# Design review: a minibinder for a DUF2750 domain-containing protein

Target, a DUF2750 domain-containing protein from Gammaproteobacteria: MPYVMNEKQFESVQSLDSNARFQHFVSKIADWEQLWTVKNDEGWLVPVAPEGFEYFPVWPHPEYAQKITDLNFPGHKAEEISLQEFLSHWLPLLQYDDVKVAVFPNREWTFWCIEADDLMAELVEEMRQYE

Starting binder, 82 residues: SEEEALEEALARLEAILERYKDAVEELSEEDREEFEALVEEAREAIRNAPAKEKRKVVKEYKRLIAKFLYDRLGRVALHLNQ

Here is the predicted structure of the unmutated complex.
């Protein structure tokens, strides 16, 4: 179950700059142990950036994932990834395939771009606060 | 070995190309010819690179190939089947 979020909270966080949205993402997923991306019948969305890198978009809540992707890459559905699956399967896979992580794209499709191994390190450090 | 490094690097390039095949099918005939030339350039660069550098060359050409597709097609969406 995602955390409870109303329209005002959605708009407030969506309006933050990309670094602030990144920090919010790290905090939320370390706390709630869940994150979302999007997929369709062809698989999990991996767009190409104008610089020529591939990236995997992630959000801390399905409402962000769904509504923002509907504007930018329609035809996808929000899909939950547990934090455990993210750390043990997804981040290693993304790093091996040289796919960056696009943390919390907003409506204008701006995001904090980070290597999967670096995001792993950030998450491990954040999770220590809850031990 | 040199042989193992070459086979691995070429296989990785082919896996990348398989991921992009739907995007390649959207190219015009002229752009597809340029794309095929770029891919052949990548294969030759992989063959010529020292064994320990071949993976880096694949990574460099992946970026060039992806950028080529973005420049010609605009918004490019790939999908992982995991």
């Amino acid at each position: 179950m995602p955390y409870v979020m109303n329209e005002k909270q959605f708009e407030s966080v969506q309006s933050l700059d990309s670094n602030a949205r990144f920090q919010h993402f790290v905090s939320k997923i370390a706390d709630w142990e869940q994150l979302w991306t999007v997929k369709n019948d062809e698989g999990w969305l991996v767009p190409v950036a104008p610089e020529g890198f591939e990236y995997f978009p992630v959000w801390p809540h399905p409402e962000y994932a769904q509504k923002i992707t509907d504007l930018n890459f329609p035809g996808h559905k929000a899909e939950e990834i547990s934090l455990q699956e993210f750390l043990s399967h997804w981040l290693p896979l993304l790093q091996y395939d040289d796919v960056k992580v696009a943390v919390f794209p907003n409506r204008e499709w701006t995001f904090w771009c980070i290597e999967a191994d670096d995001l792993m390190a950030e998450l491990v450090e954040e999770m220590r606060q809850y031990e | 070995s040199e042989e193992e490094a070459l086979e691995e690097a070429l296989a990785r390039l082919e896996a990348i190309l398989e991921r992009y095949k739907d995007a390649v099918e959207e190219l015009s005939e002229e752009d597809r010819e340029e794309f095929e030339a770029l891919v052949e350039e990548a294969r030759e660069a992989i063959r010529n690179a020292p064994a320990k550098e071949k993976r880096k060359v694949v990574k460099e050409y992946k970026r060039l190939i992806a950028k080529f597709l973005y420049d010609r097609l605009g918004r490019v969406a790939l999908h992982l089947n995991q």

The site centers on the target strand running from Trp44 to Val48, which pairs with the backbone of binder residues 76 to 80. The binder's third helix lies across target residues 48 to 54 and reaches the acidic Asp97 and Asp98. Its first helix also approaches the target's Glu54, while its tail meets the target's Trp90 and Leu93.

All structures here, and all verdicts on whether binding rises, falls or holds, are computed rather than measured. Each mutant edits the incumbent, the best binder so far, and is compared with it.

Mutant 1. Asparagine goes in place of Lys59, a third-helix residue that forms a salt bridge with the target's Asp98. The edit is predicted to be a wash, and the starting binder stays. Asn59 still touches Asp98, and the binder's Arg63 takes over the salt bridge, which may explain why the lost charge costs so little.

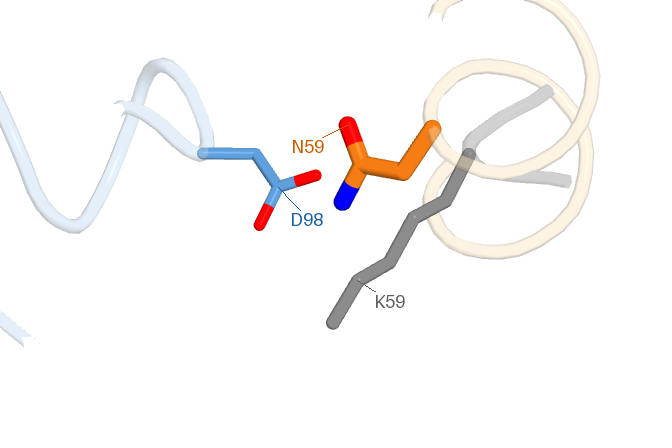
Asparagine in place of Lys59 beside the target's Asp98, with the old side chain gray, the new one orange and target residues blue. In every panel, a dashed line is a polar contact in that particular model; only those that persist from model to model count as bonds in the text.

Mutant 2. Methionine goes in place of Ala66, which faces the target's Gly52 from the third helix. In the model, this variant engages the target less strongly than the incumbent. Met66 adds the target's Val48 and Phe53, while the binder's Arg12 loses its hydrogen bond to the target's Tyr96 backbone and Lys59 loses its salt bridge. The long, flexible chain may fit this space awkwardly.

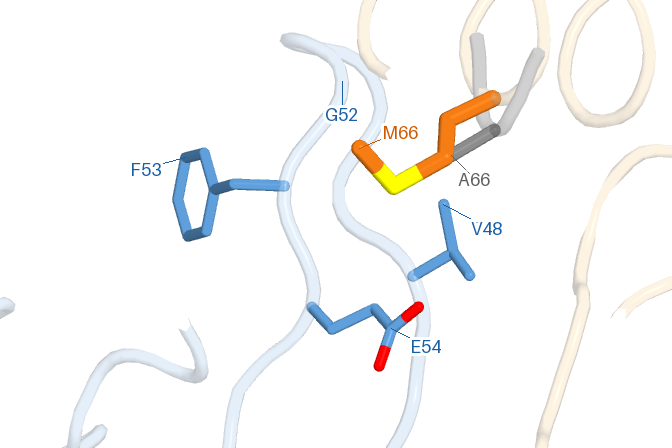
Methionine in place of Ala66, with the target's Val48, Gly52, Phe53 and Glu54.

Mutant 3. Histidine goes in place of Lys59 and tyrosine in place of Ala66, changing the residues that meet the target's Asp98 and Gly52. If the binder takes on both, its engagement is expected to be severely impaired. No reliable bound arrangement emerges, so new contacts cannot be described. A rigid ring may be too bulky at 66, though the histidine could contribute.

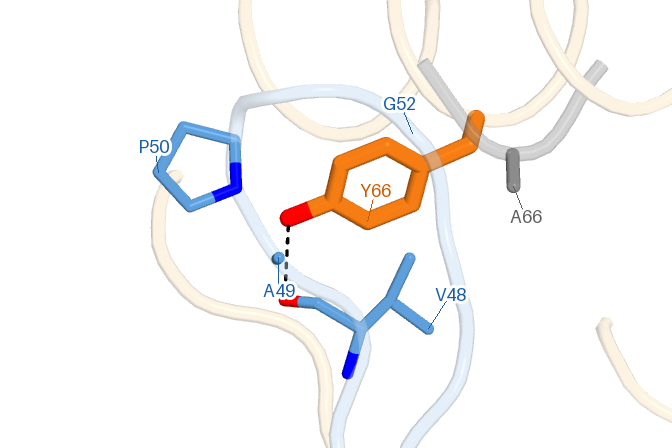
Tyrosine in place of Ala66, with target residues Val48 to Pro50 and Gly52.

Mutant 4. Leucine goes in place of Arg63, which rests on the target's Gly52, and glutamate in place of Arg75, a loop residue that touches the target's Phe73 and hydrogen-bonds to its Asn72 backbone. Together they reduce predicted binding. Leu63 only grazes the target, and Glu75 keeps Phe73 without the hydrogen bond. Trading positive charges for a neutral and a negative one plausibly suits this acidic site poorly.

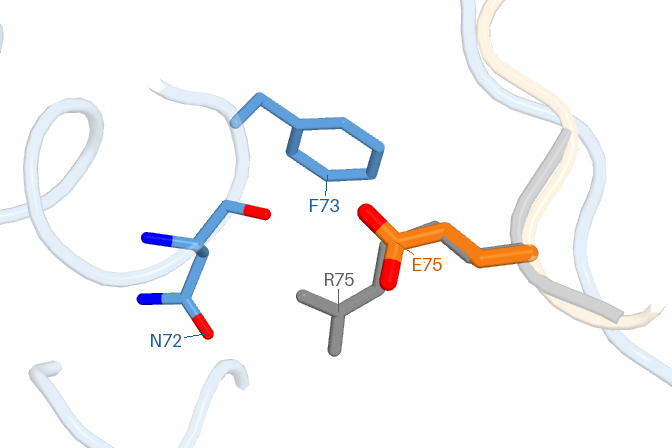
Glutamate in place of Arg75, with the target's Asn72 and Phe73.

Mutant 5. Asparagine goes in place of Lys62 and methionine in place of Arg75, the partner of the target's Asn72 and Phe73. From the third helix, Lys62 forms a salt bridge with the target's Glu54 and hydrogen-bonds to the backbone of its Asp97 and Asp98. The pair is predicted to be a large setback. Asn62 keeps only a hydrogen bond to Glu54, Met75 drifts out of contact, and the binder shifts position. Asparagine probably lacks the reach and charge needed here, but either edit could be responsible.

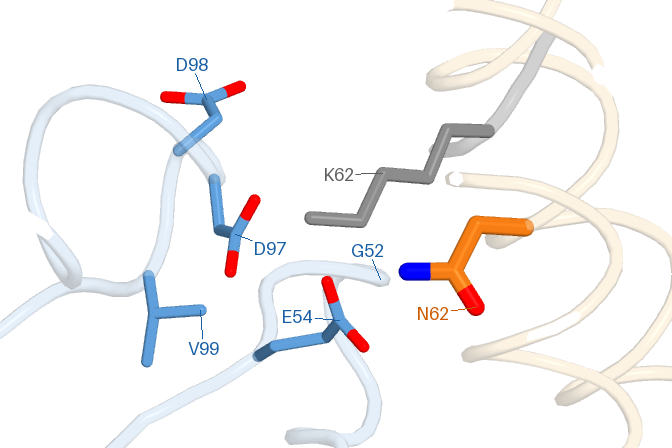
Asparagine in place of Lys62, with target residues including Glu54, Asp97 and Asp98.

Mutant 6. Glutamine goes in place of His79, a strand residue that hydrogen-bonds to the target's Asn40, Glu42 and His76 and lies against its Gly43 and Trp44. This variant is computed to bind less strongly than the incumbent. Gln79 touches only Glu42 and Gly43, and the hydrogen bonds disappear. Histidine's flat ring seems to hold its polar atoms in a geometry that a flexible amide does not reproduce.

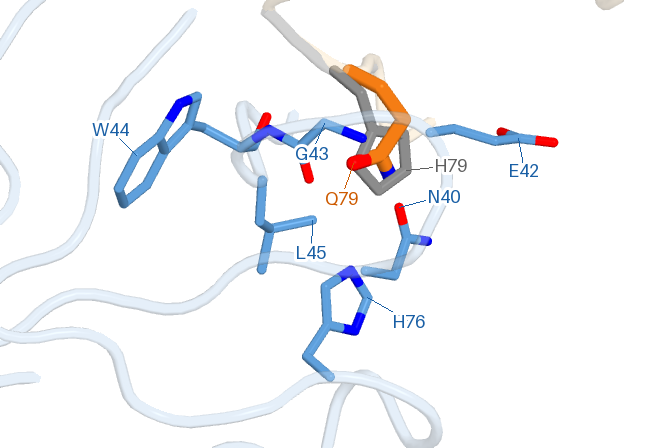
Glutamine in place of His79, with target residues including Asn40, Glu42, Trp44 and His76.

Mutant 7. Leucine goes in place of Arg63, beside the target's Gly52, and tyrosine in place of Leu80, which pairs with the target's Trp44 backbone and touches its Val46. With both, predicted engagement is impaired. Tyr80 keeps those contacts, reaches the target's Trp90, Leu93 and Leu94, and hydrogen-bonds to its Asp97. However, the binder's Gln82 loses Trp90 and Leu63 makes little contact. The tyrosine may crowd the tail, or the leucine may mask a gain.

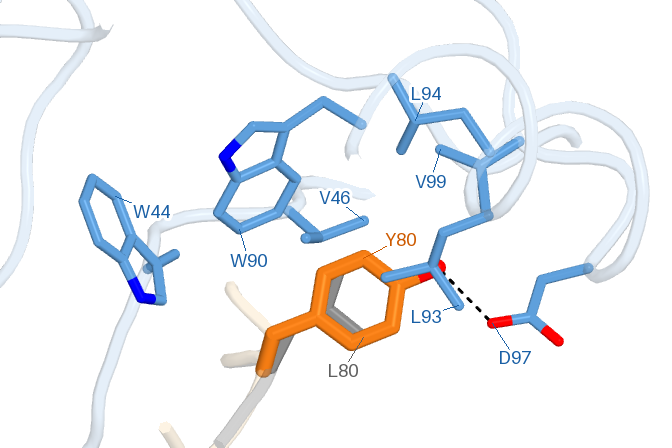
Tyrosine in place of Leu80, with target residues including Trp44, Val46, Trp90, Leu93 and Asp97.

Mutant 8. Tryptophan goes in place of Lys59, next to the target's Asp98, and tyrosine in place of Arg75, next to its Asn72 and Phe73. These edits sharply reduce modelled binding. The rings still touch Asp98 and Phe73, respectively, but the salt bridge and the Asn72 hydrogen bond are gone. Lost positive charge and added bulk may both matter, though the contacts hardly account for so large a drop.

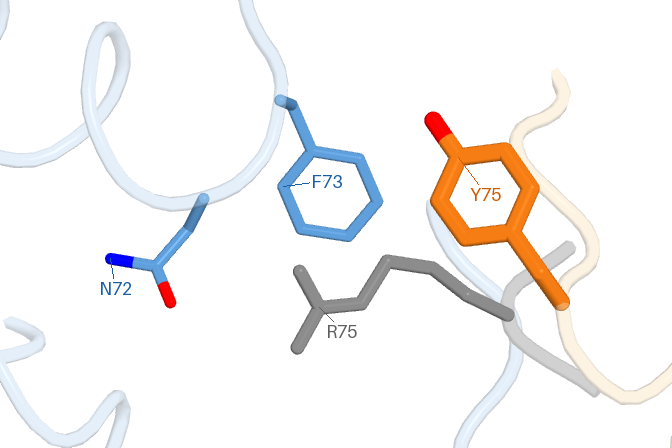
Tyrosine in place of Arg75, with the target's Asn72 and Phe73.

Mutant 9. Leucine goes in place of Ala66, the small residue facing the target's Gly52. This is predicted to be an improvement, and it becomes the incumbent. Leu66 spans the target's Val48, Gly52 and Glu54, while the binder's Tyr20 gains Val48 and its Ala77 gains the target's Pro47. The Arg12 and Lys59 bonds lost with methionine vanish here too, so the difference probably lies in how leucine's compact, branched shape fills the space.

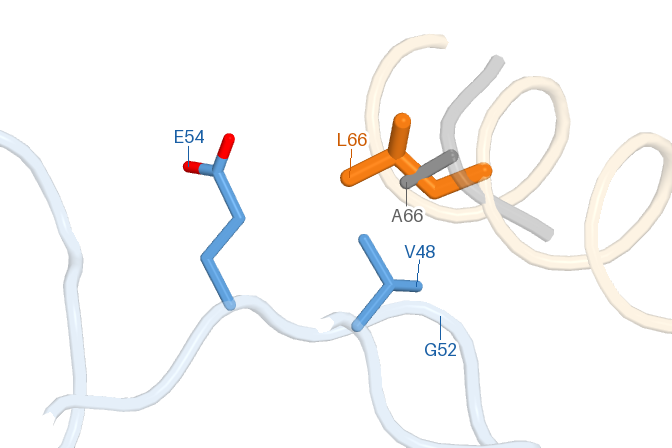
Leucine in place of Ala66, with the target's Val48, Gly52 and Glu54.

Mutant 10. Glutamate goes in place of Arg12, a first-helix residue now only brushing the target's Tyr96, and leucine in place of Tyr70, which covers its Ala49 and Pro50 from the third helix. The modelled variant engages the target less strongly than the incumbent. Glu12 has no lasting contact, and Leu70 retains only Pro50. Reduced coverage and extra negative charge are both plausible causes.

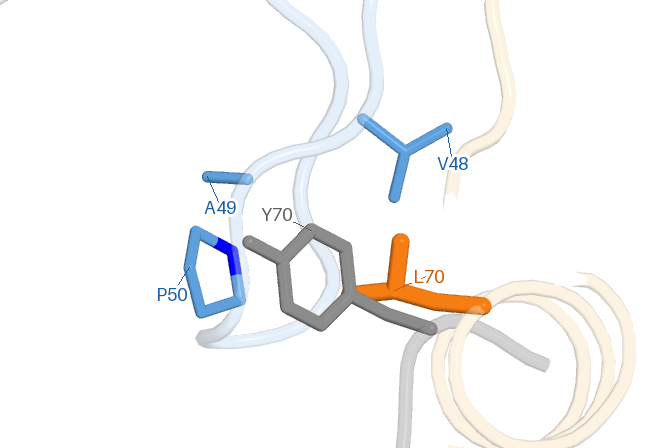
Leucine in place of Tyr70, with the target's Val48, Ala49 and Pro50.

Mutant 11. Lysine goes in place of Glu18, off the interface on the first helix, and histidine in place of Tyr70, over the target's Ala49 and Pro50. With both edits, engagement is expected to be enhanced, and both are carried forward. His70 also reaches the target's Val48, and the binder's Lys59 regains its salt bridge. The smaller ring may sit better beside Leu66, while Lys18, though still out of contact, could help through overall charge.

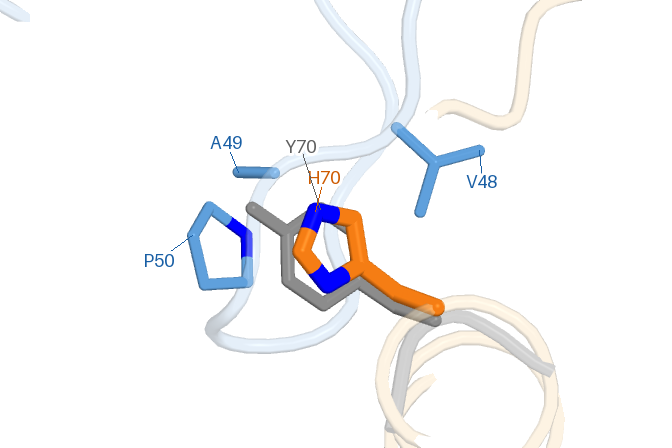
Histidine in place of Tyr70, with the target's Val48, Ala49 and Pro50.

Mutant 12. Valine goes in place of His70, which covers target residues 48 to 50, and tryptophan in place of Arg75, now touching just the target's Phe73. The combination lowers predicted binding. Trp75 keeps Phe73, but Val70 reaches only Val48. As with leucine, a short aliphatic side chain seems to leave this stretch underfilled, although the tryptophan may share the blame.

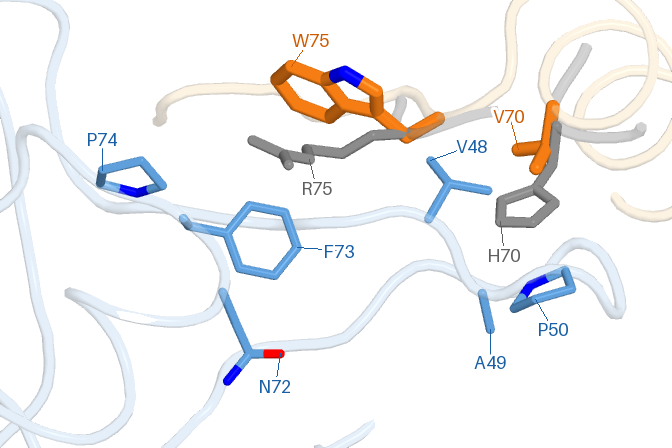
Valine in place of His70 and tryptophan in place of Arg75, with target residues 48 to 50 and 72 to 74.

Mutant 13. Aspartate goes in place of Glu25, away from the target, and phenylalanine in place of Leu78, a strand residue now engaging only the target's Val46 backbone. The pair is predicted to be an improvement and joins the incumbent. Phe78 keeps the pairing and lies against Val46 and the target's Glu54. The binder's Arg75 hydrogen-bonds to the target's Asn72 again, Leu80 trades Val46 for the target's Trp90, and Lys59 loses its salt bridge. Since Asp25 stays off the interface, the ring is the likelier contributor, though it is not tested alone.

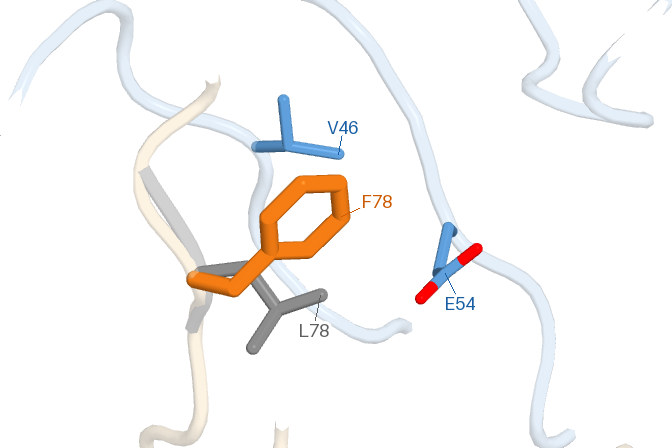
Phenylalanine in place of Leu78, with the target's Val46 and Glu54.

Mutant 14. Threonine goes in place of Arg63, against the target's Gly52. This variant is computed to bind about as strongly as the incumbent, which stays. Thr63 keeps the Gly52 contact that leucine largely lost, suggesting that this position needs neither length nor positive charge.

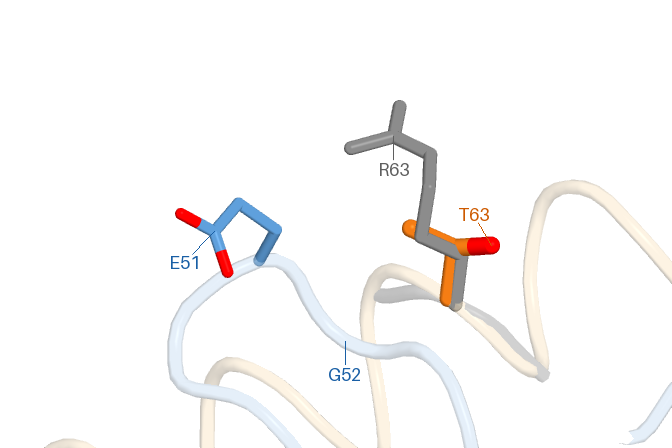
Threonine in place of Arg63, with the target's Glu51 and Gly52.

Mutant 15. Leucine goes in place of Arg75, which engages the target's Asn72 and Phe73, and methionine in place of Leu80, which touches its Trp90. With both, predicted engagement is preserved, and the incumbent stands. Leu75 keeps only Phe73, Met80 turns to the target's Val46 with its backbone pairing intact, and the binder's Lys62 gains a salt bridge to the target's Asp98. The Asn72 hydrogen bonds appear dispensable here, unless those gains offset their loss.

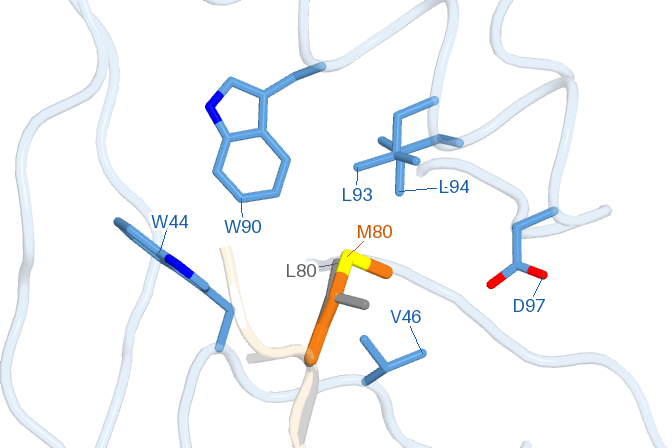
Methionine in place of Leu80, with target residues including Trp44, Val46 and Trp90.

Mutant 16. Methionine goes in place of Arg55, a third-helix residue clear of the target, and arginine in place of His70, over target residues 48 to 50. These edits do not appreciably alter modelled binding and are not kept. Met55 stays clear, while Arg70 covers the same stretch and hydrogen-bonds to the target's Val48 backbone. Coverage may therefore matter more than an aromatic ring.

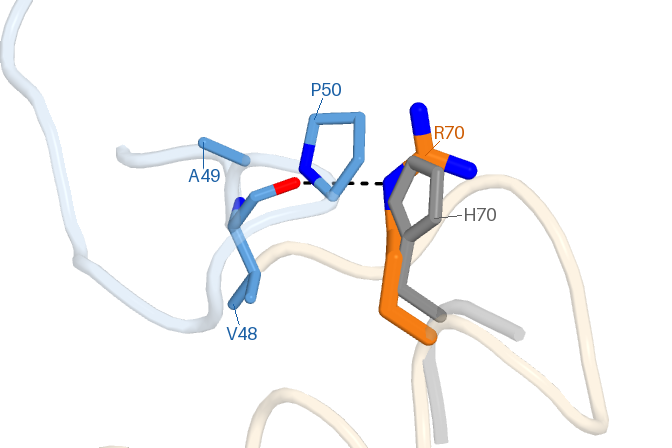
Arginine in place of His70, with the target's Val48, Ala49 and Pro50.

Mutant 17. Tyrosine goes in place of Arg19, which forms a salt bridge from the first helix to the target's Glu54, and glutamate in place of Gln82, which rests on its Trp90 and Leu93. The pair is a predicted setback. Tyr19 loses touch with the target, while Glu82 keeps both neighbors. The broken salt bridge is a likely cause, though an extra acid beside hydrophobic residues may also hurt.

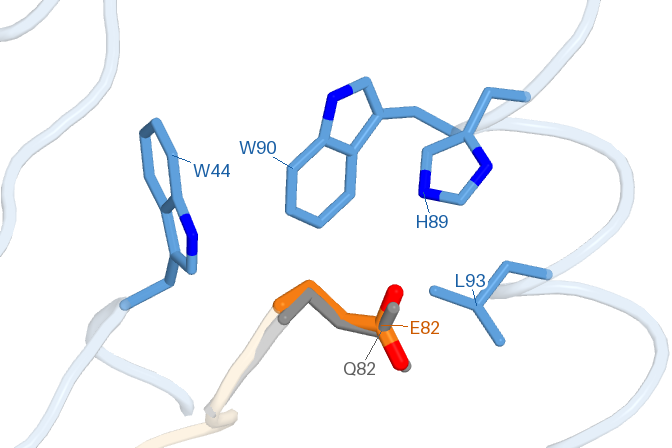
Glutamate in place of Gln82, with the target's Trp44, His89, Trp90 and Leu93.

Mutant 18. Methionine goes in place of Lys67, which skims target residues 50 to 52, and isoleucine in place of Phe78, against the target's Val46 and Glu54. In the model, this variant binds about as strongly as the incumbent and is set aside. Met67 settles on the target's Glu51, and Ile78 keeps Val46 but loses Glu54. Hydrophobic contact with Val46 may be enough, unless the methionine compensates.

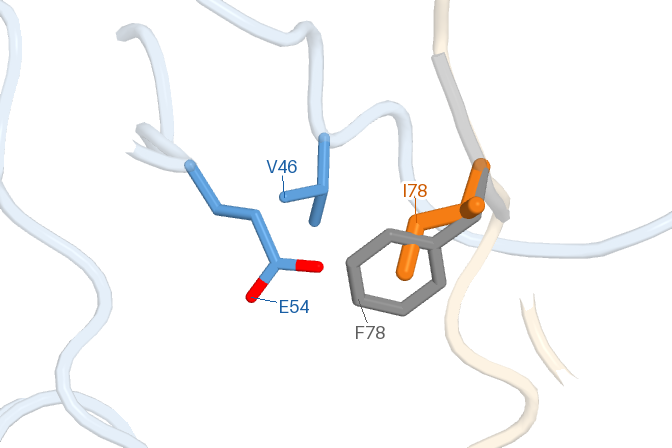
Isoleucine in place of Phe78, with the target's Val46 and Glu54.

Mutant 19. Proline goes in place of Lys62, a salt-bridge partner of the target's Glu54, and leucine in place of Arg75, beside its Asn72 and Phe73. If the binder takes on both, its engagement is expected to be greatly impaired. Pro62 merely brushes the target's Gly52, and Leu75 keeps only Phe73. Because mutant 15 tolerates that leucine, proline is the main suspect: it removes the salt bridge and probably distorts the helix.

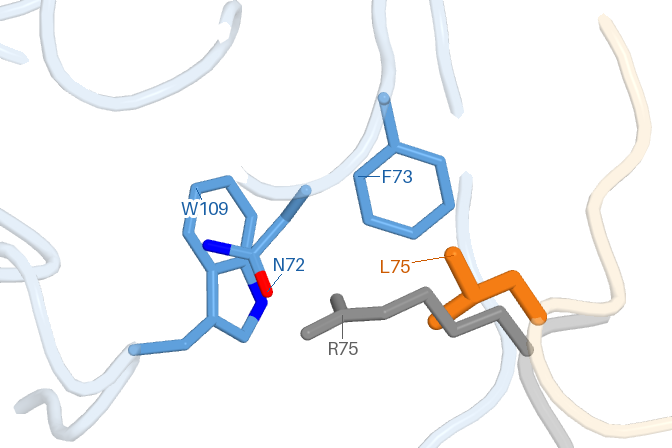
Leucine in place of Arg75, with the target's Asn72, Phe73 and Trp109.

The best design overall is mutant 13, which carries Lys18, Asp25, Leu66, His70 and Phe78. It is predicted to bind far better than the starting binder, with a confidently modelled interface.

Final binder: SEEEALEEALARLEAILKRYKDAVDELSEEDREEFEALVEEAREAIRNAPAKEKRKVVKEYKRLILKFLHDRLGRVAFHLNQ

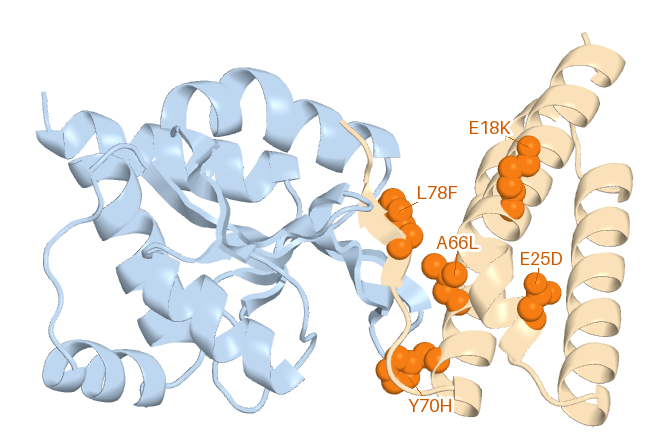
The whole final complex, with the target pale blue, the binder pale orange and side chains that differ from the start as orange spheres.

The predictions favor a binder that keeps its backbone pairing with the target's Trp44, Val46 and Val48 and fills in around it. On that binder strand, they favor histidine at 79 for the polar cluster of the target's Asn40, Glu42 and His76, phenylalanine or isoleucine at 78, and leucine or methionine at 80. On the third helix, they favor leucine at 66 and a side chain at 70, such as histidine or arginine, that covers the target's Val48 to Pro50. Positive charges at binder positions 19 and 62 suit the target's Glu54, while 59, 63 and 75 accept some neutral replacements.

The clearest things to avoid, on these predictions, are methionine at 66 and glutamine at 79. Paired edits also argue, less directly, against removing Lys62 or Arg19, placing aromatic rings at 59, 66 or 75, using leucine at 63 or short aliphatic residues at 70, and adding glutamates near this acidic site.